# Mutational analysis of a minibinder against Profilin-1A

The target is Profilin-1A.

Target sequence: MSWQTYVDTNLVGTGAVTQAAILGLDGNTWATSAGFAVTPAQGQTLASAFNNADPIRASGFDLAGVHYVTLRADDRSIYGKKGSAGVITVKTSKSILVGVYNEKIQPGTAANVVEKLADYLIGQGF

Starting binder sequence: MSEEDRLVKEALEELSHYPEDRDLIDNYYVDRGVRAIIAGDFEELRRTEREMLKVLKEAEVSEEEYERAKIGFGEFMLKIARRIWRRRQ

Modelled complex:
């Protein structure tokens, strides 16, 4: 299964997120949904935050042209909020999963889908 | 692992069973709140709550989400405080 298939089927295709990407830990995009573009600099900021979340707690973070306030962060999961919309990001052994939800989606539903795929990829060594 | 670290870990695991609160309340504030309770530092506990609520306002969460987080945090911290006080008696 390709990285793009995970984005299209296991993330966006569930209806639990409206946009999604899988990033490498170097910040580069492995796969992304149509029109969703996380820059390498944004990916690097996110990757660093899993090791030290202090900067993003202080200032929030940007992904694909949207500024999020950090709602929670630890070494595995960083959630950002922008009004009724938000972003779920989850680190695996070798990647970062990113899922954006809008006001029509319960944040917990988006979180469960992204976290479940992260568990699967971790179990596969990724 | 210290007794304090163990109590914080237990509290975070317990919170994970309440998805609505878990998704609005950063583990960072639960960690600080539990440590403040253990230390008897109720001014730090108040500061922790204020900082959490400030983040939620900055994030522009709905009024319902804001009130849920405020009530949820307060009730959870009280539950932990009662558990700790019981063990000391």
């Amino acid at each position: 299964m390709s990285w793009q298939t995970y984005v299209d089927t296991n993330l966006v295709g569930t209806g639990a997120v409206t946009q999604a990407a899988i990033l490498g830990l170097d910040g580069n995009t492995w796969a992304t949904s149509a029109g969703f573009a996380v820059t390498p600099a944004q990916g690097q900021t996110l990757a660093s935050a899993f090791n030290n979340a202090d900067p993003i707690r202080a200032s929030g973070f940007d992904l694909a042209g949207v500024h999020y306030v950090t709602l929670r962060a630890d070494d595995r999961s960083i959630y950002g909020k922008k009004g009724s919309a938000g972003v779920i990001t989850v680190k695996t052994s070798k990647s970062i999963l990113v899922g954006v939800y809008n006001e029509k989606i319960q944040p917990g539903t988006a979180a469960n889908v992204v976290e479940k795929l992260a568990d699967y990829l971790i179990g596969q060594g990724f | 692992m210290s007794e304090e670290d163990r109590l914080v870990k237990e509290a975070l695991e317990e919170l994970s069973h309440y998805p609505e609160d878990r998704d609005l309340i950063d583990n960072y504030y639960v960690d600080r709140g539990v440590r403040a309770i253990i230390a008897g530092d109720f001014e730090e506990l108040r500061r922790t709550e204020r900082e959490m609520l400030k983040v939620l306002k900055e994030a522009e969460v709905s009024e319902e989400e804001y009130e849920r987080a405020k009530i949820g945090f307060g009730e959870f911290m009280l539950k932990i405080a009662r558990r700790i006080w019981r063990r000391r008696q």

All structures and binding outcomes described here are computed predictions rather than measurements.

## 1. Mutant E58A/E65D

The starting binder is altered by E58A/E65D, and its predicted grip on the target loosens. Originally, binder Glu58 lies against target Val69, while binder Glu65 forms a salt bridge with target Lys81. The mutant cannot be placed reliably, but its shorter side chains may fail to reach these partners.

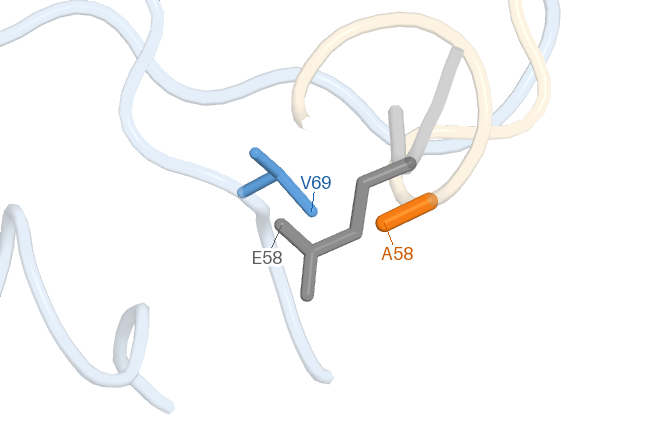
E58A near target Val69, with the old side chain in gray, the new one in orange and the target in blue. Dashes in these pictures mark polar contacts in a single prediction; some don't hold up in repeat predictions, and the text doesn't count them.

## 2. Mutant E60Y/E65W

Predicted binding under E60Y/E65W is impaired relative to the starting design. Binder Glu60, in a loop, only grazes target Gly83. The new contacts are uncertain, although tryptophan at binder position 65 has no charge with which to maintain the salt bridge to target Lys81.

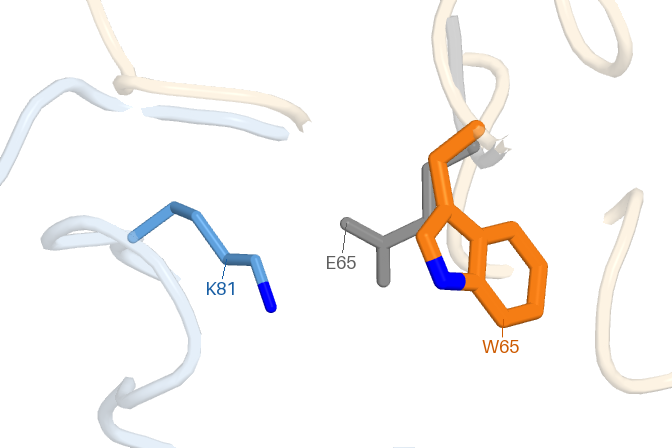
E65W near target Lys81, with the mutant laid onto the earlier design's pose.

## 3. Mutant D26W/A59I

The D26W/A59I mutant is expected to be less able to bind than the starting design. Binder Asp26 pairs with target Arg57 and rests against Leu71 and Arg72. Binder Ala59 nestles against target Val69 and Lys81, its backbone hydrogen-bonded to that of Gly83. Larger side chains could crowd either site, but no dependable arrangement emerges to confirm this.

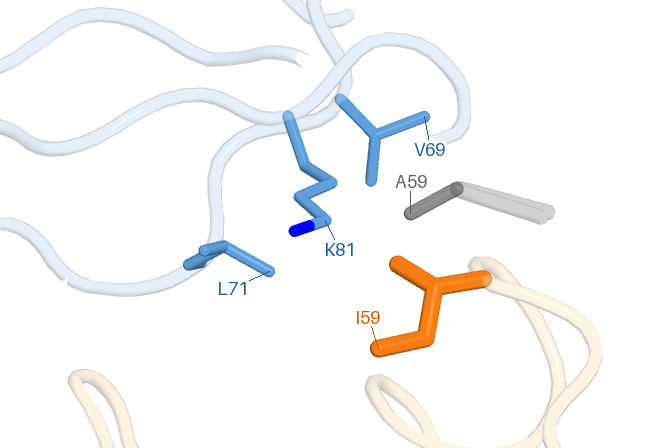
A59I among target Val69, Leu71 and Lys81.

## 4. Mutant V55L/E58V

With V55L/E58V, the starting binder's modelled hold weakens. Both mutations lie in its fourth helix, where Val55 brushes target Val69 and Thr70, and binder Glu58 leans on target Val69. The mutant's position is unresolved, but greater hydrophobicity here does not appear sufficient for a better fit.

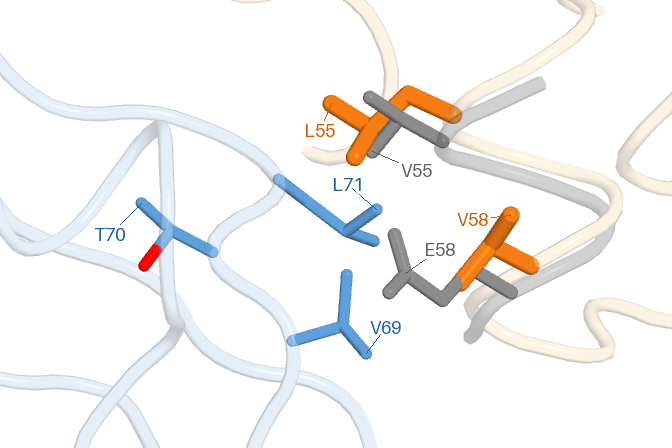
V55L/E58V beside target Val69, Thr70 and Leu71.

## 5. Mutant D26A/V55I

Computed binding under D26A/V55I falls below that of the starting design. Alanine removes the carboxylate that binder Asp26 offers target Arg57, while isoleucine enlarges a binder residue scarcely touching target Val69 and Thr70. Without a trustworthy model of the complex, the cause remains open.

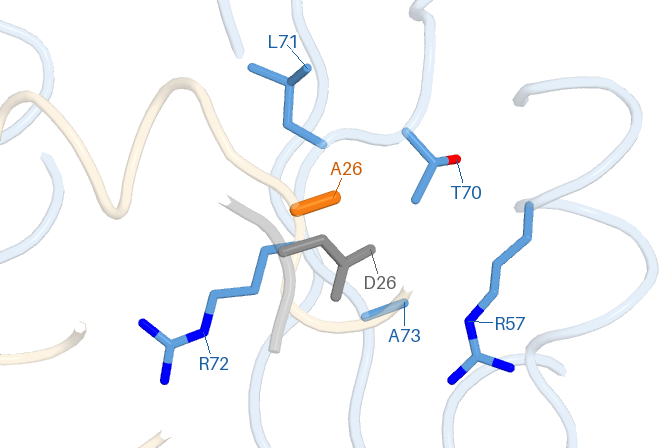
D26A with target Arg57, Leu71 and Arg72.

## 6. Mutant D23S/A59S

D23S/A59S is predicted to leave the starting binder less able to engage the target. Binder Asp23, in the second helix, accepts a hydrogen bond from the backbone of target Gly108. Neither serine can be located with confidence, though a hydroxyl at binder position 59 may be poorly suited to the nonpolar target Val69.

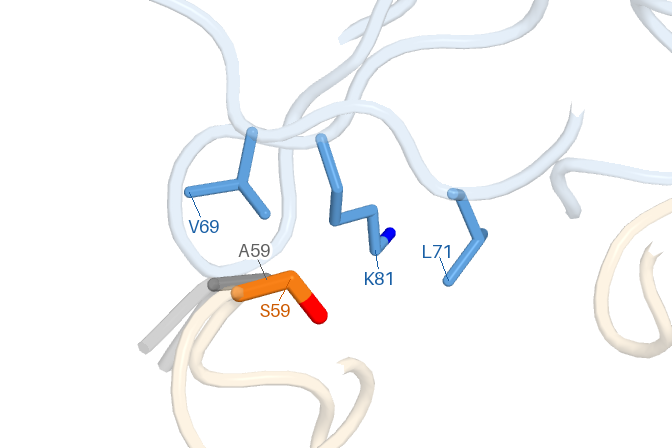
A59S beside target Val69, Leu71 and Lys81.

## 7. Mutant V55T/A59K

The starting binder receives V55T/A59K, and its predicted grip slackens. Threonine roughly preserves the shape of the marginal binder Val55, whereas lysine puts a long, positive side chain where binder Ala59 meets target Lys81. Crowding or repulsion is plausible, but the geometry is uncertain and the mutations are not separated.

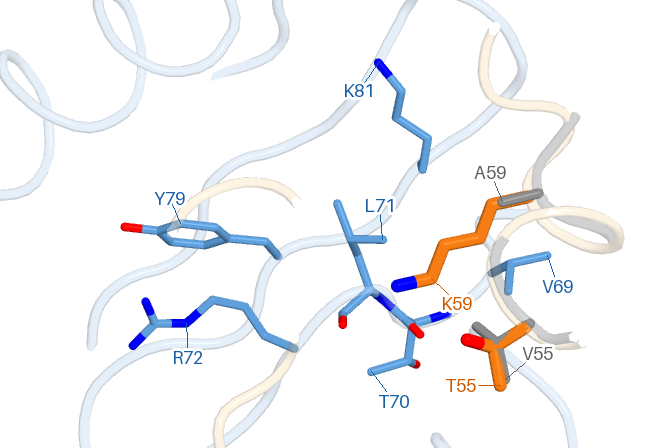
V55T/A59K laid onto the earlier design's pose, near target Val69, Leu71, Tyr79 and Lys81.

## 8. Mutant D26N/V61D

Binding under D26N/V61D is predicted to be poorer than in the starting design. Asparagine neutralizes the binder's partner for target Arg57, and aspartate replaces the binder loop valine that lies against target Lys81. An acid near lysine might seem attractive, yet no reliable complex supports such a pairing.

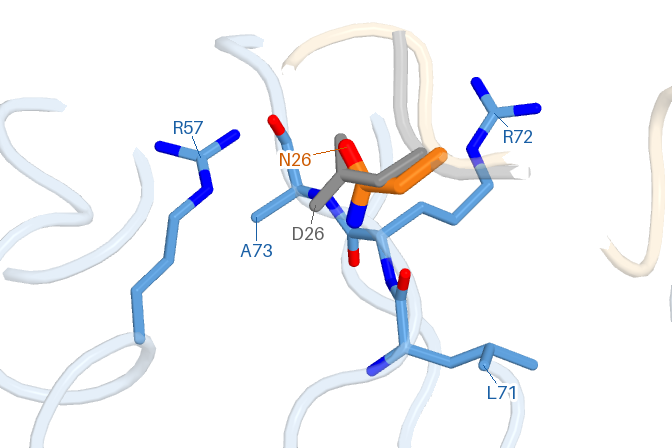
D26N superimposed on the earlier design's pose, with target Arg57, Leu71 and Arg72.

## 9. Mutant E58V/A59D

The E58V/A59D mutant is expected to bind less well than the starting design. Both original binder residues contact target Val69. The mutant's placement is unclear, but stripping water from an aspartate at the snug alanine site could cost more than the nearby target Lys81 repays.

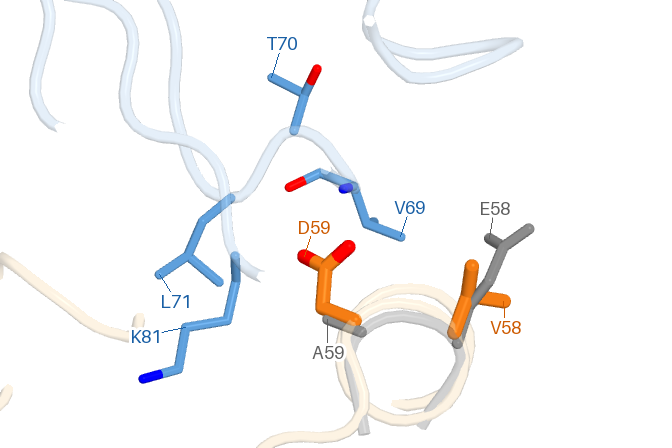
E58V/A59D laid onto the earlier design's pose, beside target Val69, Thr70, Leu71 and Lys81.

## 10. Mutant R22Q/D23Y/D26Q

R22Q/D23Y/D26Q loosens the starting binder's computed hold. Replacing binder Arg22 removes a positive charge close to target Arg72, which could relieve repulsion. However, the binder also gives up the aspartates that engage target Gly108 and Arg57, and any replacement contacts cannot be established.

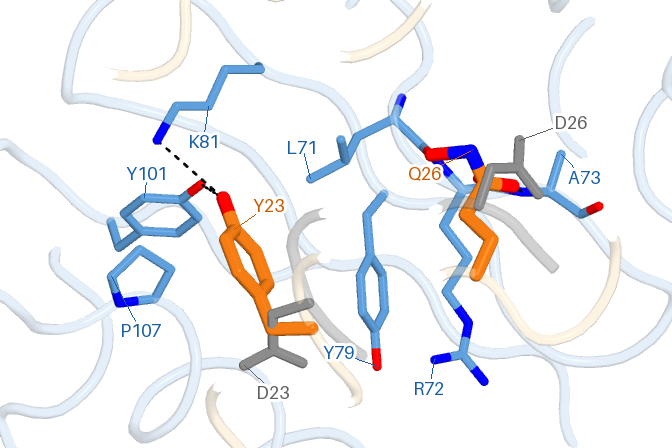
D23Y and D26Q with target Leu71, Arg72, Tyr79 and Pro107.

## 11. Mutant L24M/D26E

Modelled binding under L24M/D26E is impaired, so the starting sequence remains the best design so far. Binder Leu24 only skims target Leu71, and glutamate keeps the charge with which binder Asp26 meets target Arg57. Conserving that charge does not protect this double mutant, for which no convincing bound arrangement is found.

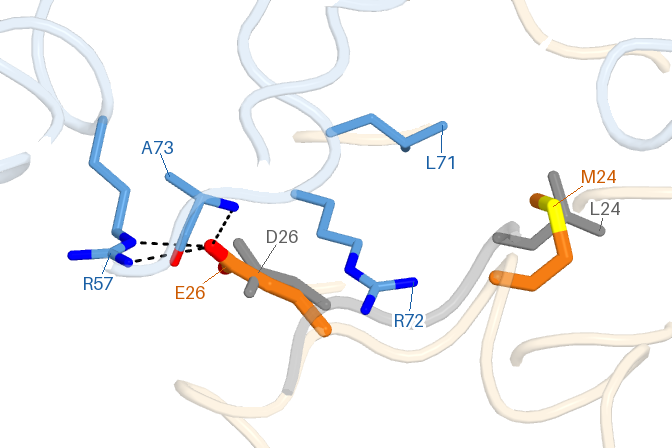
L24M/D26E near target Arg57, Leu71 and Arg72.

## 12. Mutant N27P

N27P is predicted to leave the binder about as able to bind as before, and it is not retained. Binder Asn27, at the start of the third helix, makes glancing contact with target Arg72 and Asp74. Proline settles against target Arg72 without a clear benefit. It may be tolerated because a helix's first turn does not need the backbone amide hydrogen that proline lacks.

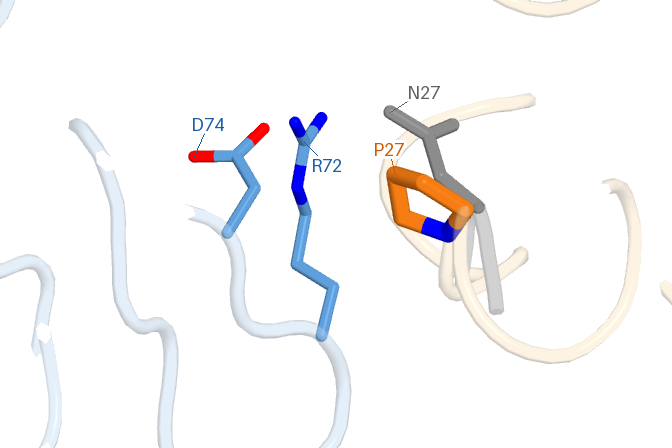
N27P beside target Arg72 and Asp74.

## 13. Mutant S16E/D23I

The starting binder is altered by S16E/D23I, and its predicted grip tightens. Binder Ser16, in the first helix, has no steady partner, whereas glutamate forms a salt bridge with target Arg72. Binder Ile23 trades the hydrogen bond to target Gly108 for packing against Tyr79 and Pro107, whose rings suit a nonpolar side chain.

Elsewhere, binder Asp26 gains a backbone-to-backbone hydrogen bond with target Leu71, and binder Leu56 comes to rest on the same leucine, suggesting a closer overall fit. Either mutation or both may be responsible, and both are carried forward.

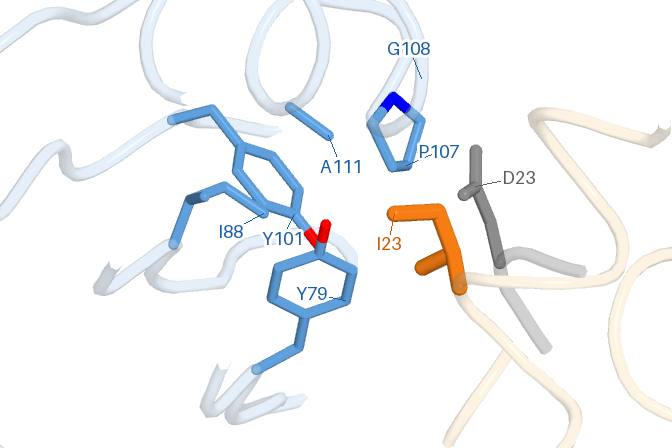
D23I among target Tyr79, Ile88, Tyr101, Pro107, Gly108 and Ala111.

## 14. Mutant N27P/Y28E

Predicted binding under N27P/Y28E improves on the best design so far, and both mutations are kept. In this background binder Asn27 hydrogen-bonds to target Asp74, and proline exchanges that bond for contact with target Arg72. Binder Glu28 lies against target Arg57, as the tyrosine did.

A negative charge may suit this arginine even without a salt bridge. The earlier neutral result for N27P points toward Y28E, but the background has changed, so the credit cannot be assigned firmly.

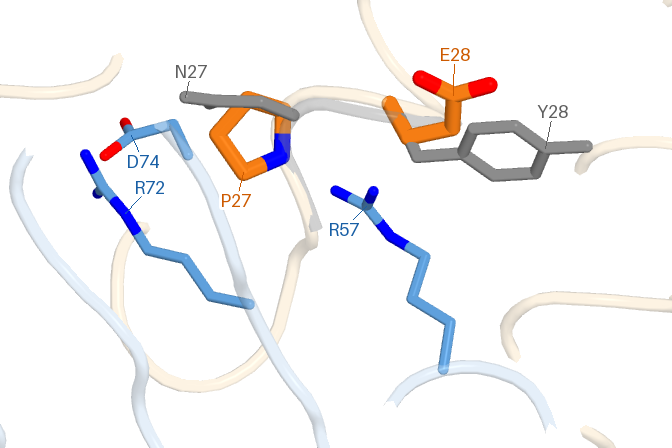
N27P/Y28E with target Arg57, Arg72 and Asp74.

## 15. Mutant E49A/V55T/F76L

The E49A/V55T/F76L mutant is expected to be better able to bind, and it becomes the best design so far. Binder positions 49 and 76 have no stable target contact before or after mutation. Binder Thr55, like valine, only brushes target Val69, Thr70 and Leu71. The contacts do not explain this gain.

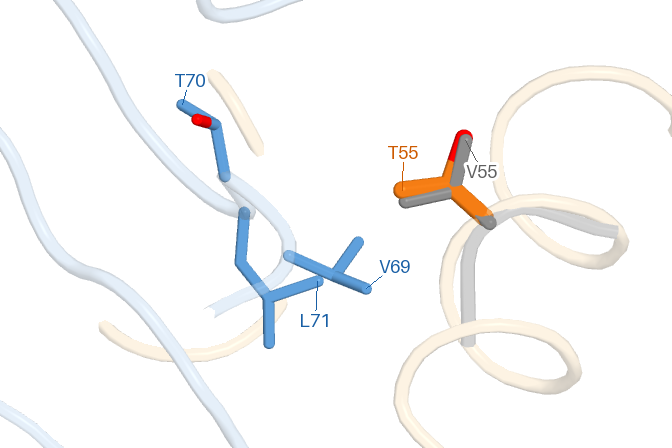
V55T near target Val69, Thr70 and Leu71.

## 16. Mutant H17K

H17K leaves the modelled grip of the best design so far essentially as it was, and it is not adopted. Neither histidine nor lysine at this position in the binder's first helix engages the target steadily, which is consistent with the lack of effect.

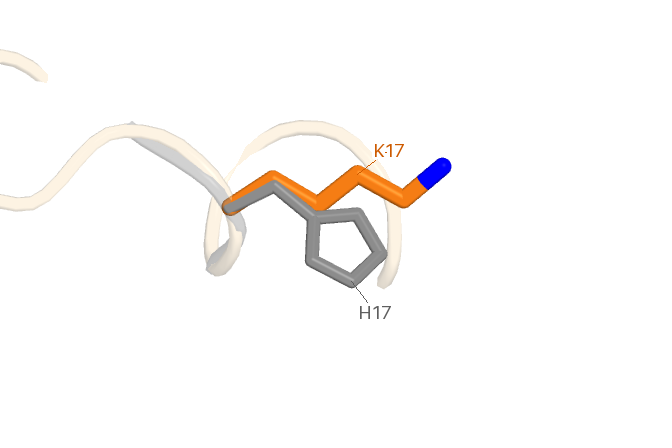
H17K, with no target residue close enough to be drawn.

## 17. Mutant D26P

Computed binding under D26P is improved, and the mutation joins the best design so far. Binder Asp26 has a salt bridge to target Arg57, a backbone hydrogen bond to Leu71, and packing against Leu71 and Arg72. Proline retains only the packing on target Leu71, and binder Glu28 also loses contact with target Arg57.

The gain thus comes despite lost contacts. Proline may hold the loop in a suitable shape while presenting a nonpolar ring to the leucine. Tryptophan, alanine, asparagine, glutamine and glutamate impose no such constraint, although each was tested here only alongside other mutations.

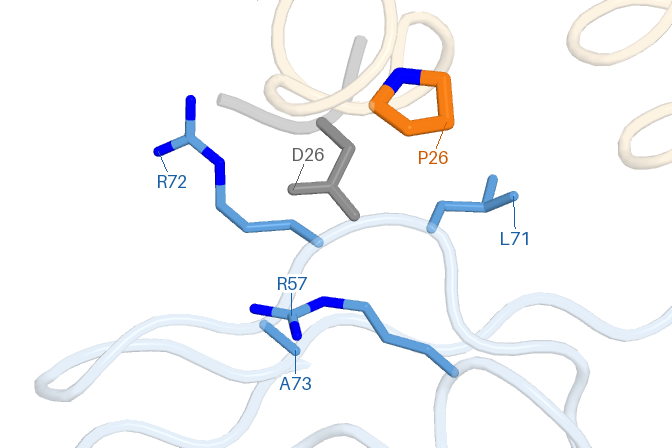
D26P beside target Arg57, Leu71, Arg72 and Ala73.

## 18. Mutant I23K/L24M

I23K/L24M is predicted to leave the binder far less able to bind than the best design so far, and it is discarded. Binder Ile23 sits against target Tyr79, Pro107 and Gly108, whereas binder Leu24 hardly reaches target Leu71 and Lys81. The mutant has no well-defined position on the target. A charge in the largely nonpolar isoleucine site is a likely cause, though methionine may contribute.

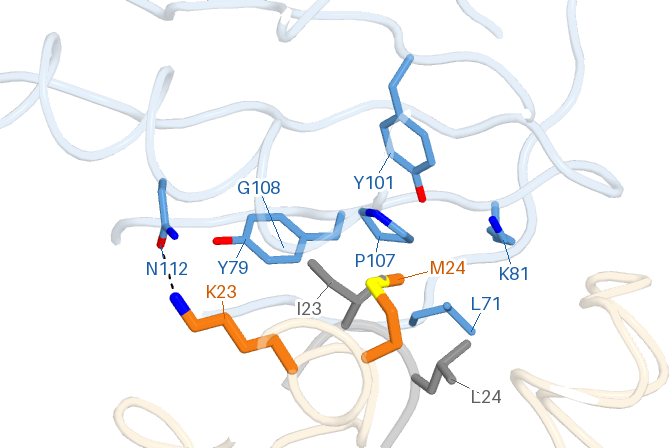
I23K/L24M with target Leu71, Tyr79, Lys81, Pro107 and Gly108.

## 19. Mutant E20F/L24F

The best design so far is altered by E20F/L24F, and its predicted grip loosens sharply, so neither mutation is kept. Binder Glu20 hydrogen-bonds to the backbone of target Gly108, whereas phenylalanine merely grazes target Gln106. Binder Phe24 gains packing against target Lys81 and Pro107, but binder Ile23 loses contact with target Gly108. The added aromatic contact apparently cannot offset the losses around this glycine, and its bulk may itself displace the helix.

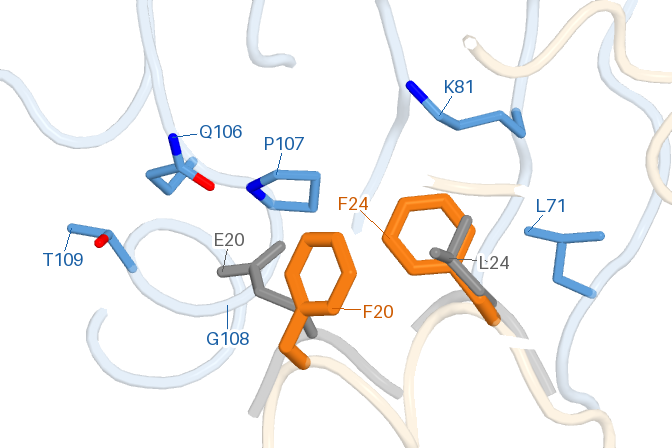
E20F/L24F near target Lys81, Gln106, Pro107 and Gly108.

## The resulting design and the preferences of Profilin-1A

The best design overall is mutant 17, which carries S16E/D23I/D26P/N27P/Y28E/E49A/V55T/F76L. It is predicted to bind far better than the starting design, and its interface is modelled with confidence.

Final binder sequence: MSEEDRLVKEALEELEHYPEDRILIPPEYVDRGVRAIIAGDFEELRRTAREMLKTLKEAEVSEEEYERAKIGFGELMLKIARRIWRRRQ

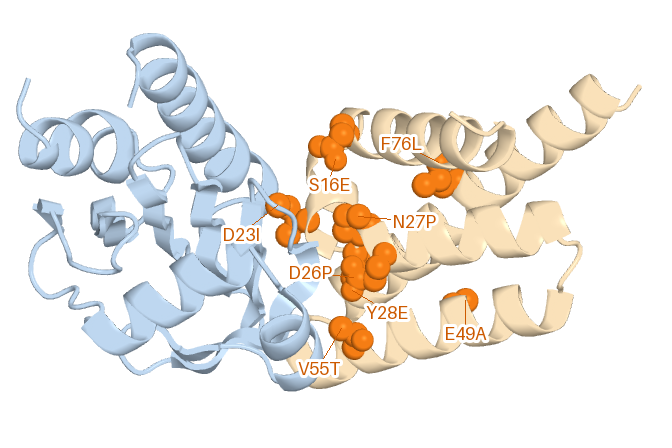
The final complex, with the target in pale blue, the binder in pale orange and side chains that differ from the start as orange spheres.

The predictions favor a binder that combines compact nonpolar contacts with well-placed acids. Binder Ile23 covers target Tyr79, Pro107 and Gly108, binder Pro26 and Leu56 meet target Leu71, and binder Pro27 rests on target Arg72. Among the retained mutations, only D26P shows a predicted benefit in isolation. Glutamates at binder positions 16, 20 and 65 engage target Arg72, the Gly108 backbone and Lys81, respectively. Binder Arg22 hydrogen-bonds to target Tyr79 and Asn112 despite lying near the like-charged Arg72. The models also favor keeping the small binder Ala59 against target Val69, Lys81 and Gly83, with the nonpolar binder Val61 on the same lysine.

The predictions disfavor lysine at binder position 23, larger or polar residues at 59, aspartate at 61, methionine or phenylalanine at 24, and loss of the glutamates at 20, 58 or 65. Each of these cautions rests on combined mutations, so it applies most securely to the combinations tested.